Q: The target is a pyrimidine/purine nucleoside phosphorylase from Nitrosomonadales, with this sequence: MSQFDNVSVVKKANVFFDGKCVSHSVLFPDGTRKTVGVIMPGSQLTFNIDAPELMEITSGTCQVKIAGDTAAKTYTAGMQFNVAANSSFEIHAQDAVNYVCSFG

The starting design is an 82-residue minibinder: MSSAEIRREVRTLLAQMEAYARQGNMAAAEALNERLNELFKRAREHVARLPESEEARREREALLESMRAIVRAYKEYLGYDH

Predicted starting complex, target first:
Amino acid sequence: MSQFDNVSVVKKANVFFDGKCVSHSVLFPDGTRKTVGVIMPGSQLTFNIDAPELMEITSGTCQVKIAGDTAAKTYTAGMQFNVAANSSFEIHAQDAVNYVCSFG
Amino acid sequence: MSSAEIRREVRTLLAQMEAYARQGNMAAAEALNERLNELFKRAREHVARLPESEEARREREALLESMRAIVRAYKEYLGYDH
């Protein structure tokens, strides 16, 4: 079981896509930020990004299509994908998908 | 769509999003998402097709700024910070 130790959690949730995605920012002692979130079952979401991101799936099953790829790929717990700067990805959550997003 | 058309429409829609958000009309602000997502995709595809010339470099930079402006507006006005 993985966890973050010695972090601050921002109390206000990030709520978007009409409640289909909810996350909290987590602040590390070195000044970096990650988000920990959940995408609700059945959601089909498009994320447009500016800085590079690493998406780690911690629970659930989803299909992810990164811009420029020819096909979506299936991700489950323990899998991760990188998204380049100034790109996007589409994600379809089959069930409640838990994730960690790292930036930069 | 041309680069100029993409950038102009992005500026227009982001100004509308800001206005709706300032009025508290979040439904109207969020209704712009579908078109802005399409413009982001078109801008990204346009950038990918640009050659490495000096003229194309300026066009690339302008399109990238429009794309970043969309992301900033989503975060600032809609709270989209996944």

Where do they meet?

A: Mostly along the target's strands and nearby loops. The structures and binding effects described here all come from computation, not measurement.

On the binder's second helix, Asn37 hydrogen-bonds to target Asn48, Phe40 lies against target Asn48, Ser87 and Ser88, and Arg44 reaches target Ala67 and Ser87. On its third helix, Leu64 and Met67 rest on target Asn86, Val71 covers target Asn48, Ile49 and Asp50, and Lys75 pairs with that aspartate. The binder ends in a loop, whose Tyr80, Asp81 and His82 meet a region of the target that includes Phe16, Phe17, Arg33 and Glu53.

Q: What happens on changing the binder's lysine 75 to arginine?

A: The change is predicted to diminish binding sharply. Lys75 forms a salt bridge with target Asp50, whereas the arginine mutant has no reliable docked arrangement. Since both residues are positive, charge alone seems insufficient, and the broader guanidinium group may fit poorly here.

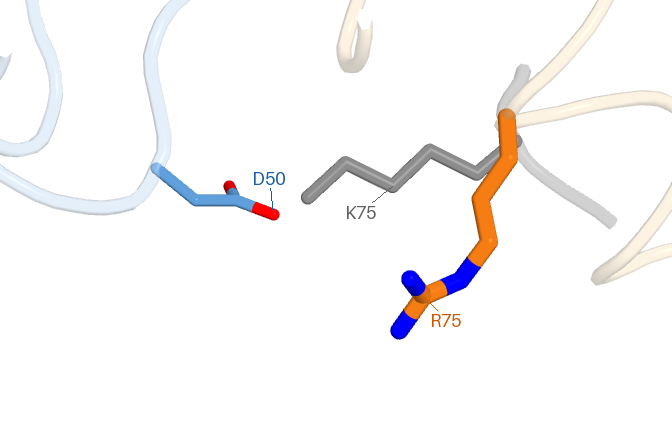
Binder lysine 75 to arginine beside target Asp50, with the old side chain in gray, the new one in orange and the target in blue. Each close-up shows one of several predicted models, with close polar atoms joined by dashes; the discussion ignores those that don't recur across predictions.

Q: And methionine 26 to arginine, in the second helix?

A: This is predicted to be harmless, with no real gain. Met26 has no consistent contact with the target, and arginine only grazes target Val15. The position probably lies too far toward the edge to matter much, so the starting design stays.

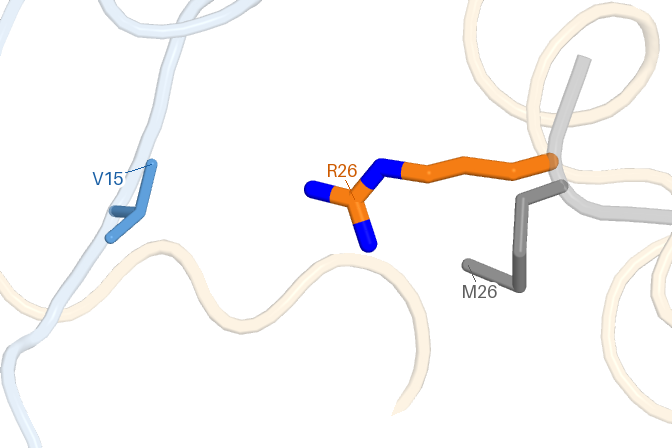
Binder methionine 26 to arginine, shown with target Val15.

Q: How does phenylalanine 40 to valine fare?

A: It is a much poorer predicted binder. The phenylalanine ring spreads across target Asn48, Ser87 and Ser88, and with valine the complex cannot be modelled with confidence. Valine is still hydrophobic, but it is probably too short to cover that surface and is less suited to a helix.

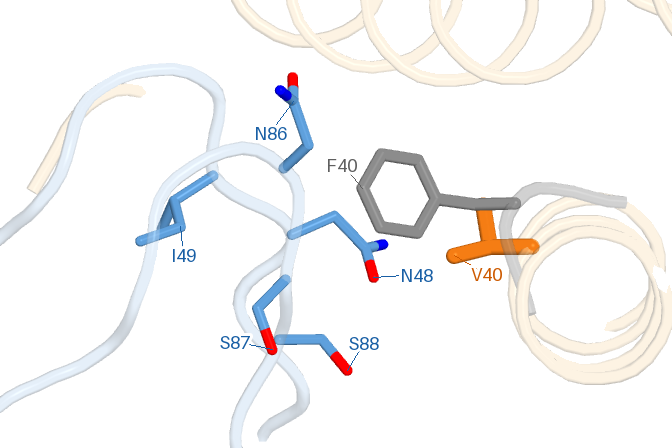
Binder phenylalanine 40 to valine, among target Asn48, Ile49, Asn86, Ser87 and Ser88.

Q: What about aspartate 81 to leucine, in the terminal loop?

A: That is computed to be strongly unfavorable. Asp81 makes a salt bridge with target Arg33, and its backbone hydrogen-bonds to target Asn14. The leucine mutant has no dependable placement on the target. A greasy side chain may be a poor match for these polar neighbours.

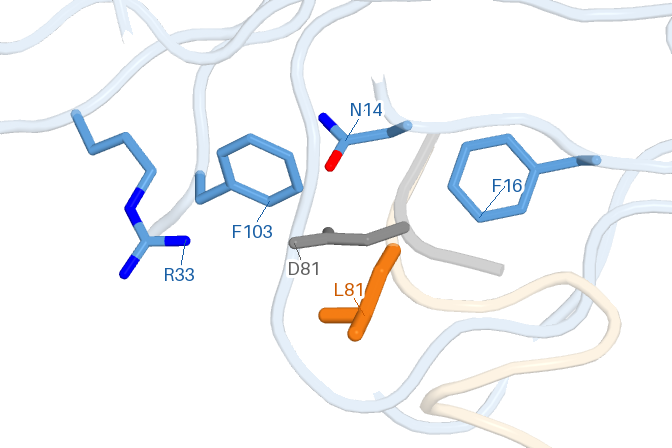
Binder aspartate 81 to leucine, with target Asn14, Phe16, Arg33 and Phe103.

Q: What does phenylalanine 40 to aspartate do?

A: It is predicted to be very damaging. The ring's packing against target Asn48, Ser87 and Ser88 gives way to an uncertain binding arrangement. Aspartate could in principle accept hydrogen bonds from these residues, but it offers little surface, and shielding its charge from water is likely costly.

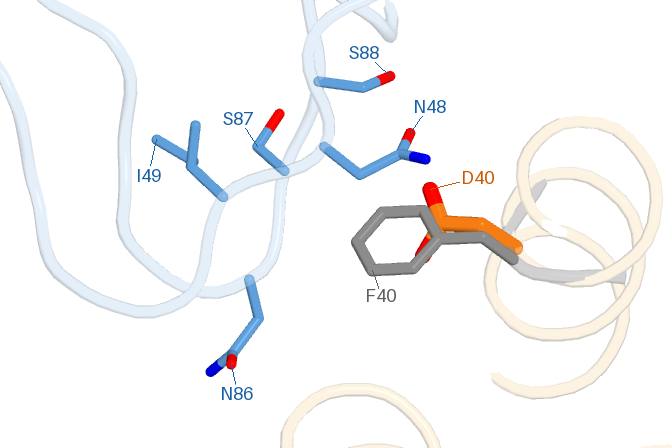
Binder phenylalanine 40 to aspartate, laid onto the earlier design's pose, with target Asn48, Ile49, Asn86, Ser87 and Ser88.

Q: And tyrosine 74 to glutamine, on the third helix?

A: This change is predicted to boost binding. Tyr74 only brushes target Asn48, while glutamine forms a hydrogen bond with it. Amide groups can both donate and accept hydrogen bonds, and the flexible glutamine plausibly reaches a geometry that the rigid ring cannot. The Gln74 mutant becomes the best design so far, and further changes build on it.

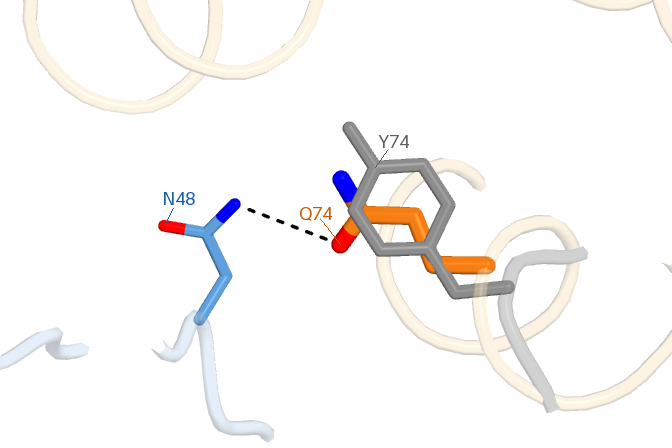
Binder tyrosine 74 to glutamine, next to target Asn48.

Q: What comes of changing tyrosine 80 to arginine?

A: Predicted binding is about unchanged. Tyr80 lies against target Phe16 and Phe17, and arginine keeps only Phe17. The rest of the loop adjusts: binder Asp81 gives up its bonds to target Asn14 and Arg33 and settles against Phe16, while binder His82 leaves Phe16 and gains target Cys101. The gains and losses may offset each other, and the change is not kept.

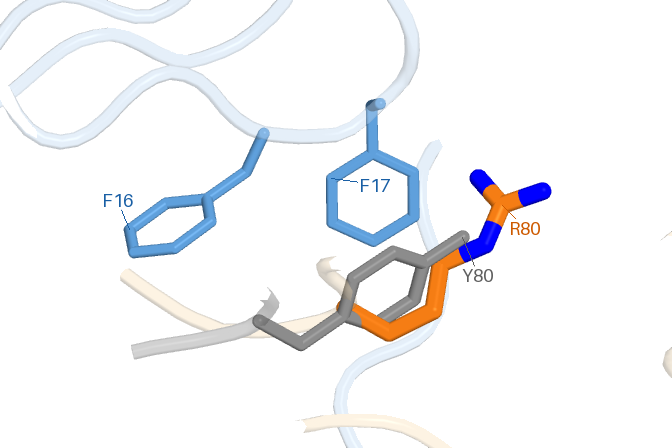
Binder tyrosine 80 to arginine, with target Phe16 and Phe17.

Q: How about tyrosine 80 to leucine?

A: Leucine is predicted to be tolerated, without improving on the best design so far. It contacts target Phe16 and Phe17 as tyrosine does, although the backbone of binder Asp81 loses its hydrogen bond to target Asn14. An aromatic ring seems unnecessary at position 80.

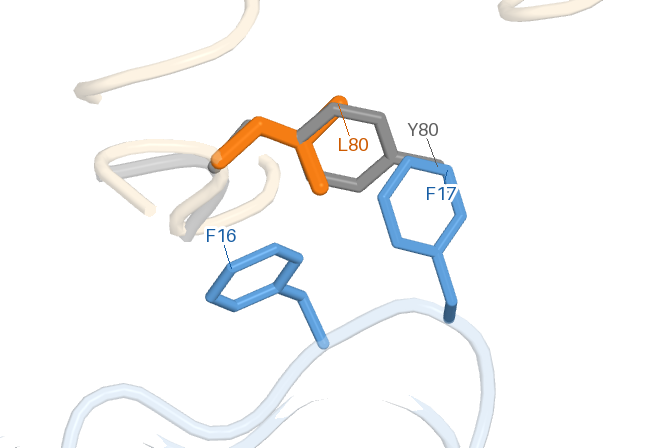
Binder tyrosine 80 to leucine, beside target Phe16 and Phe17.

Q: What is the effect of phenylalanine 40 to glutamine?

A: The prediction is that it greatly diminishes binding. Glutamine still lies against target Asn48, but loses the ring's contacts with Ser87 and Ser88. Although this patch of the target is polar, it appears to need broad, flat coverage more than another polar group.

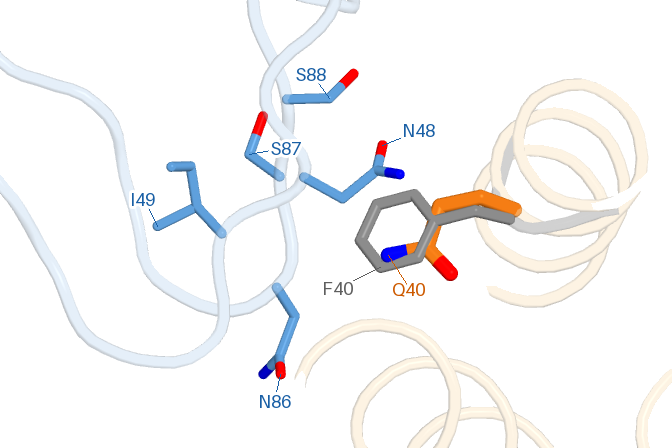
Binder phenylalanine 40 to glutamine, near target Asn48, Ile49, Asn86, Ser87 and Ser88.

Q: And tyrosine 80 to tryptophan?

A: This mutant is neither a better nor a poorer predicted binder. The larger ring system meets the same target residues, Phe16 and Phe17, so extra aromatic surface apparently adds little. The best design so far keeps its tyrosine.

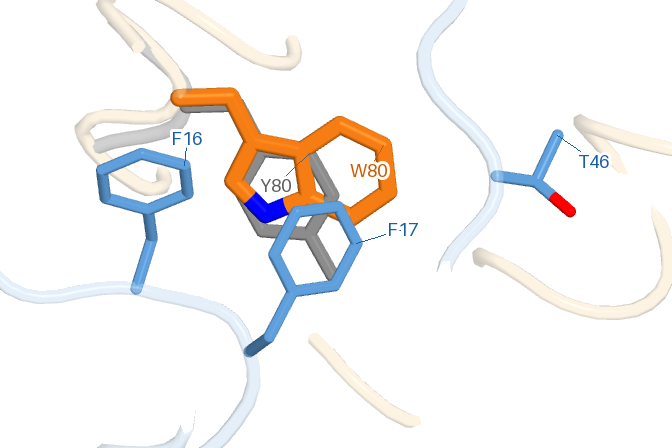
Binder tyrosine 80 to tryptophan, with target Phe16, Phe17 and Thr46.

Q: How does phenylalanine 40 to isoleucine turn out?

A: It is predicted to be highly harmful. Where phenylalanine spans target Asn48, Ser87 and Ser88, isoleucine yields no trustworthy model of the complex. Taken with valine, aspartate and glutamine, this suggests that the ring's size and shape matter, and that hydrophobicity alone cannot replace them.

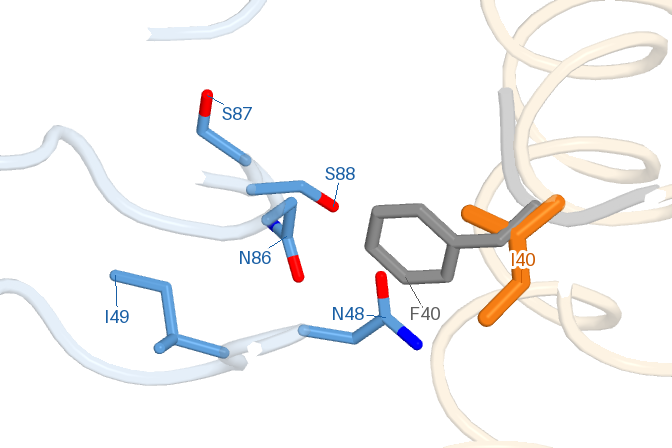
Binder phenylalanine 40 to isoleucine, among target Asn48, Ile49, Asn86, Ser87 and Ser88.

Q: What about aspartate 81 to serine?

A: The change is computed to be neutral, and is not carried forward. Serine rests against target Asn14, without the backbone hydrogen bond to it or the salt bridge to target Arg33. That salt bridge therefore looks dispensable, and leucine's predicted penalty more likely reflects its hydrophobic bulk than the missing charge.

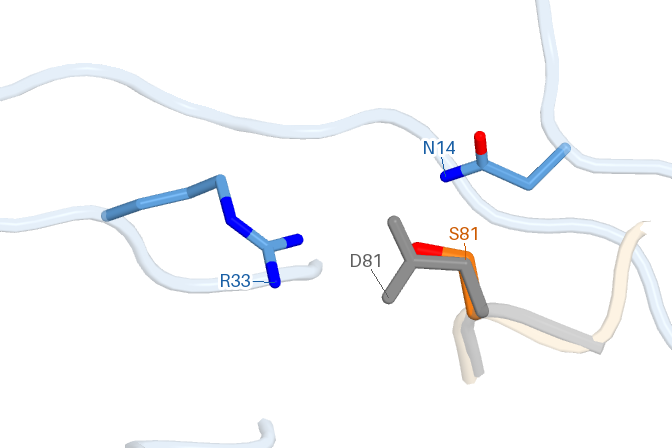
Binder aspartate 81 to serine, with target Asn14 and Arg33.

Q: What follows from changing methionine 67 to serine, on the third helix?

A: It is computed to be very unfavorable. Methionine packs against target Asn86, which the short serine hardly reaches. Binder Arg44 gains a hydrogen bond to the backbone of Asn86, but binder Lys75 loses its salt bridge with target Asp50. The long methionine may help seat the helix, so that removing it disturbs contacts two turns away.

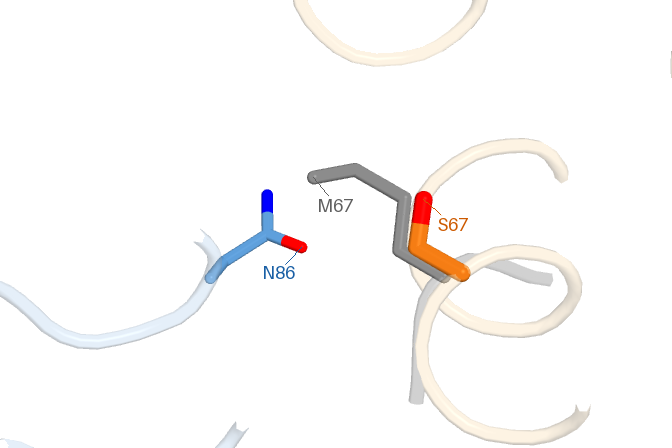
Binder methionine 67 to serine, beside target Asn86.

Q: And glutamine 74 to arginine?

A: Arginine is predicted to be severely damaging. Gln74 hydrogen-bonds to target Asn48, while the mutant has no convincing bound position, even with the negative target Asp50 nearby. As arginine and tyrosine both do worse in the predictions, this spot may prefer a modestly sized, neutral amide.

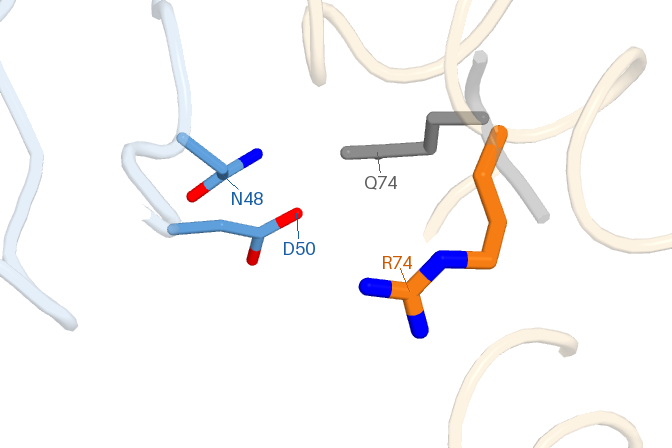
Binder glutamine 74 to arginine, with target Asn48 and Asp50.

Q: How does tyrosine 80 to glutamine fare?

A: It is a far better predicted binder. Glutamine lies against target Phe16 and Phe17, just as tyrosine does, so the contacts do not explain the gain. Leucine and tryptophan touch the same pair with no predicted benefit, and arginine shows that being polar is not enough. This mutant, with both Gln74 and Gln80, becomes the best design so far.

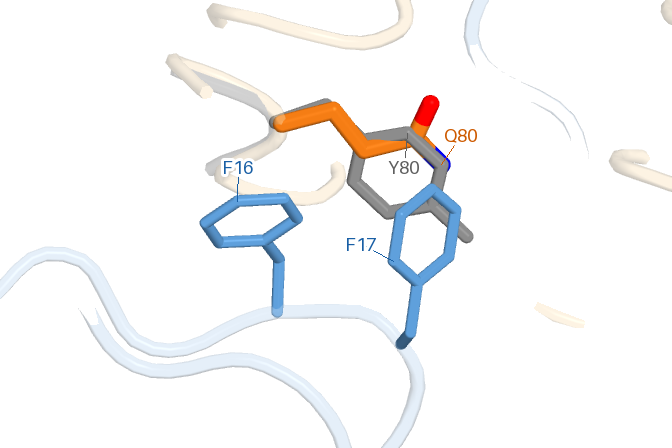
Binder tyrosine 80 to glutamine, next to target Phe16 and Phe17.

Q: What about histidine 82 to glutamine, at the binder's C-terminus?

A: This is predicted to be tolerated, with no clear advantage, so histidine stays. Both residues use their backbone to hydrogen-bond to target Ser23, Thr35 and Tyr99, and both lie against target Phe47 and hydrogen-bond to target Glu53. Only the packing against Glu53 goes. The swap probably matters little because the backbone does much of the work and glutamine can also donate a hydrogen bond.

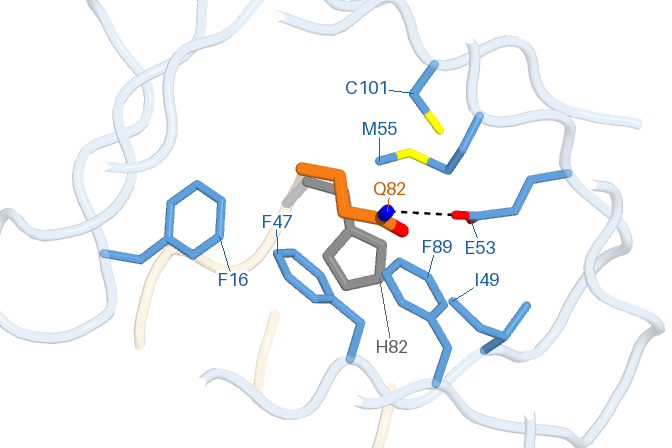
Binder histidine 82 to glutamine, with target Phe16, Phe47, Ile49, Glu53, Met55, Phe89 and Cys101.

Q: And aspartate 81 to glutamate?

A: Predicted binding stays much the same. In the best design so far, Asp81 pairs with target Arg33. The longer glutamate keeps that salt bridge, touches target Asn14 and adds a backbone hydrogen bond to target Ser23. Additional contacts evidently need not improve a prediction, and aspartate is retained.

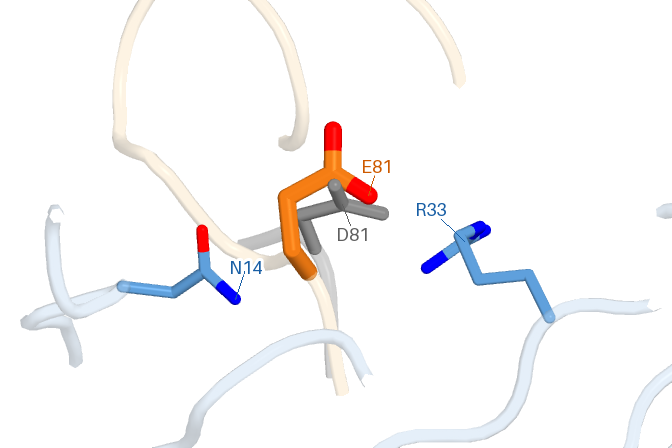
Binder aspartate 81 to glutamate, beside target Asn14 and Arg33.

Q: Which design is best overall?

A: The one that combines tyrosine 74 to glutamine with tyrosine 80 to glutamine. It is a far better predicted binder than the start, and its interface is modelled with confidence.

Its sequence is: MSSAEIRREVRTLLAQMEAYARQGNMAAAEALNERLNELFKRAREHVARLPESEEARREREALLESMRAIVRAQKEYLGQDH

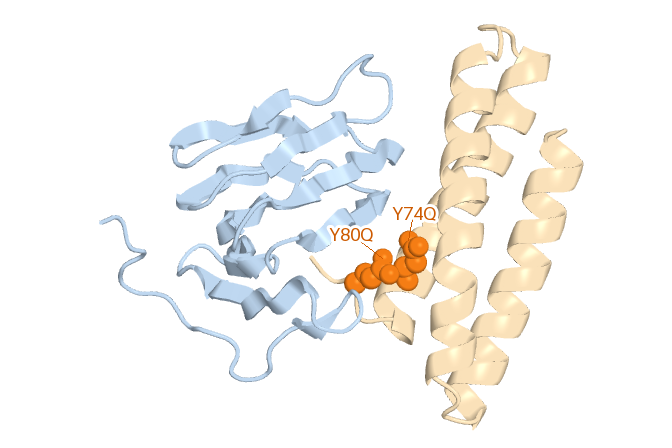
The final complex, with the target in pale blue, the binder in pale orange and the changed side chains, Gln74 and Gln80, as orange spheres.

Q: What does this target want from a binder?

A: The predictions favor close packing by the helices, supported by well-placed polar groups. They call for phenylalanine at binder position 40, over target Asn48, Ser87 and Ser88, and the long methionine at 67, against target Asn86. They favor glutamine at 74 to hydrogen-bond with target Asn48, and lysine at 75 to pair with target Asp50. Binder Asn37, Arg44, Leu64 and Val71 also line the interface, though no mutant tests them.

In the terminal loop, the predictions prefer glutamine at 80, against target Phe16 and Phe17, for reasons that remain unclear. Position 81 accepts the polar aspartate, glutamate or serine. Position 82 accepts histidine or glutamine, with its backbone bonded to target Ser23, Thr35 and Tyr99.

The changes predicted to be harmful, and so worth avoiding, are smaller nonaromatic residues at 40, serine at 67, arginine at 74 or 75, and leucine at 81.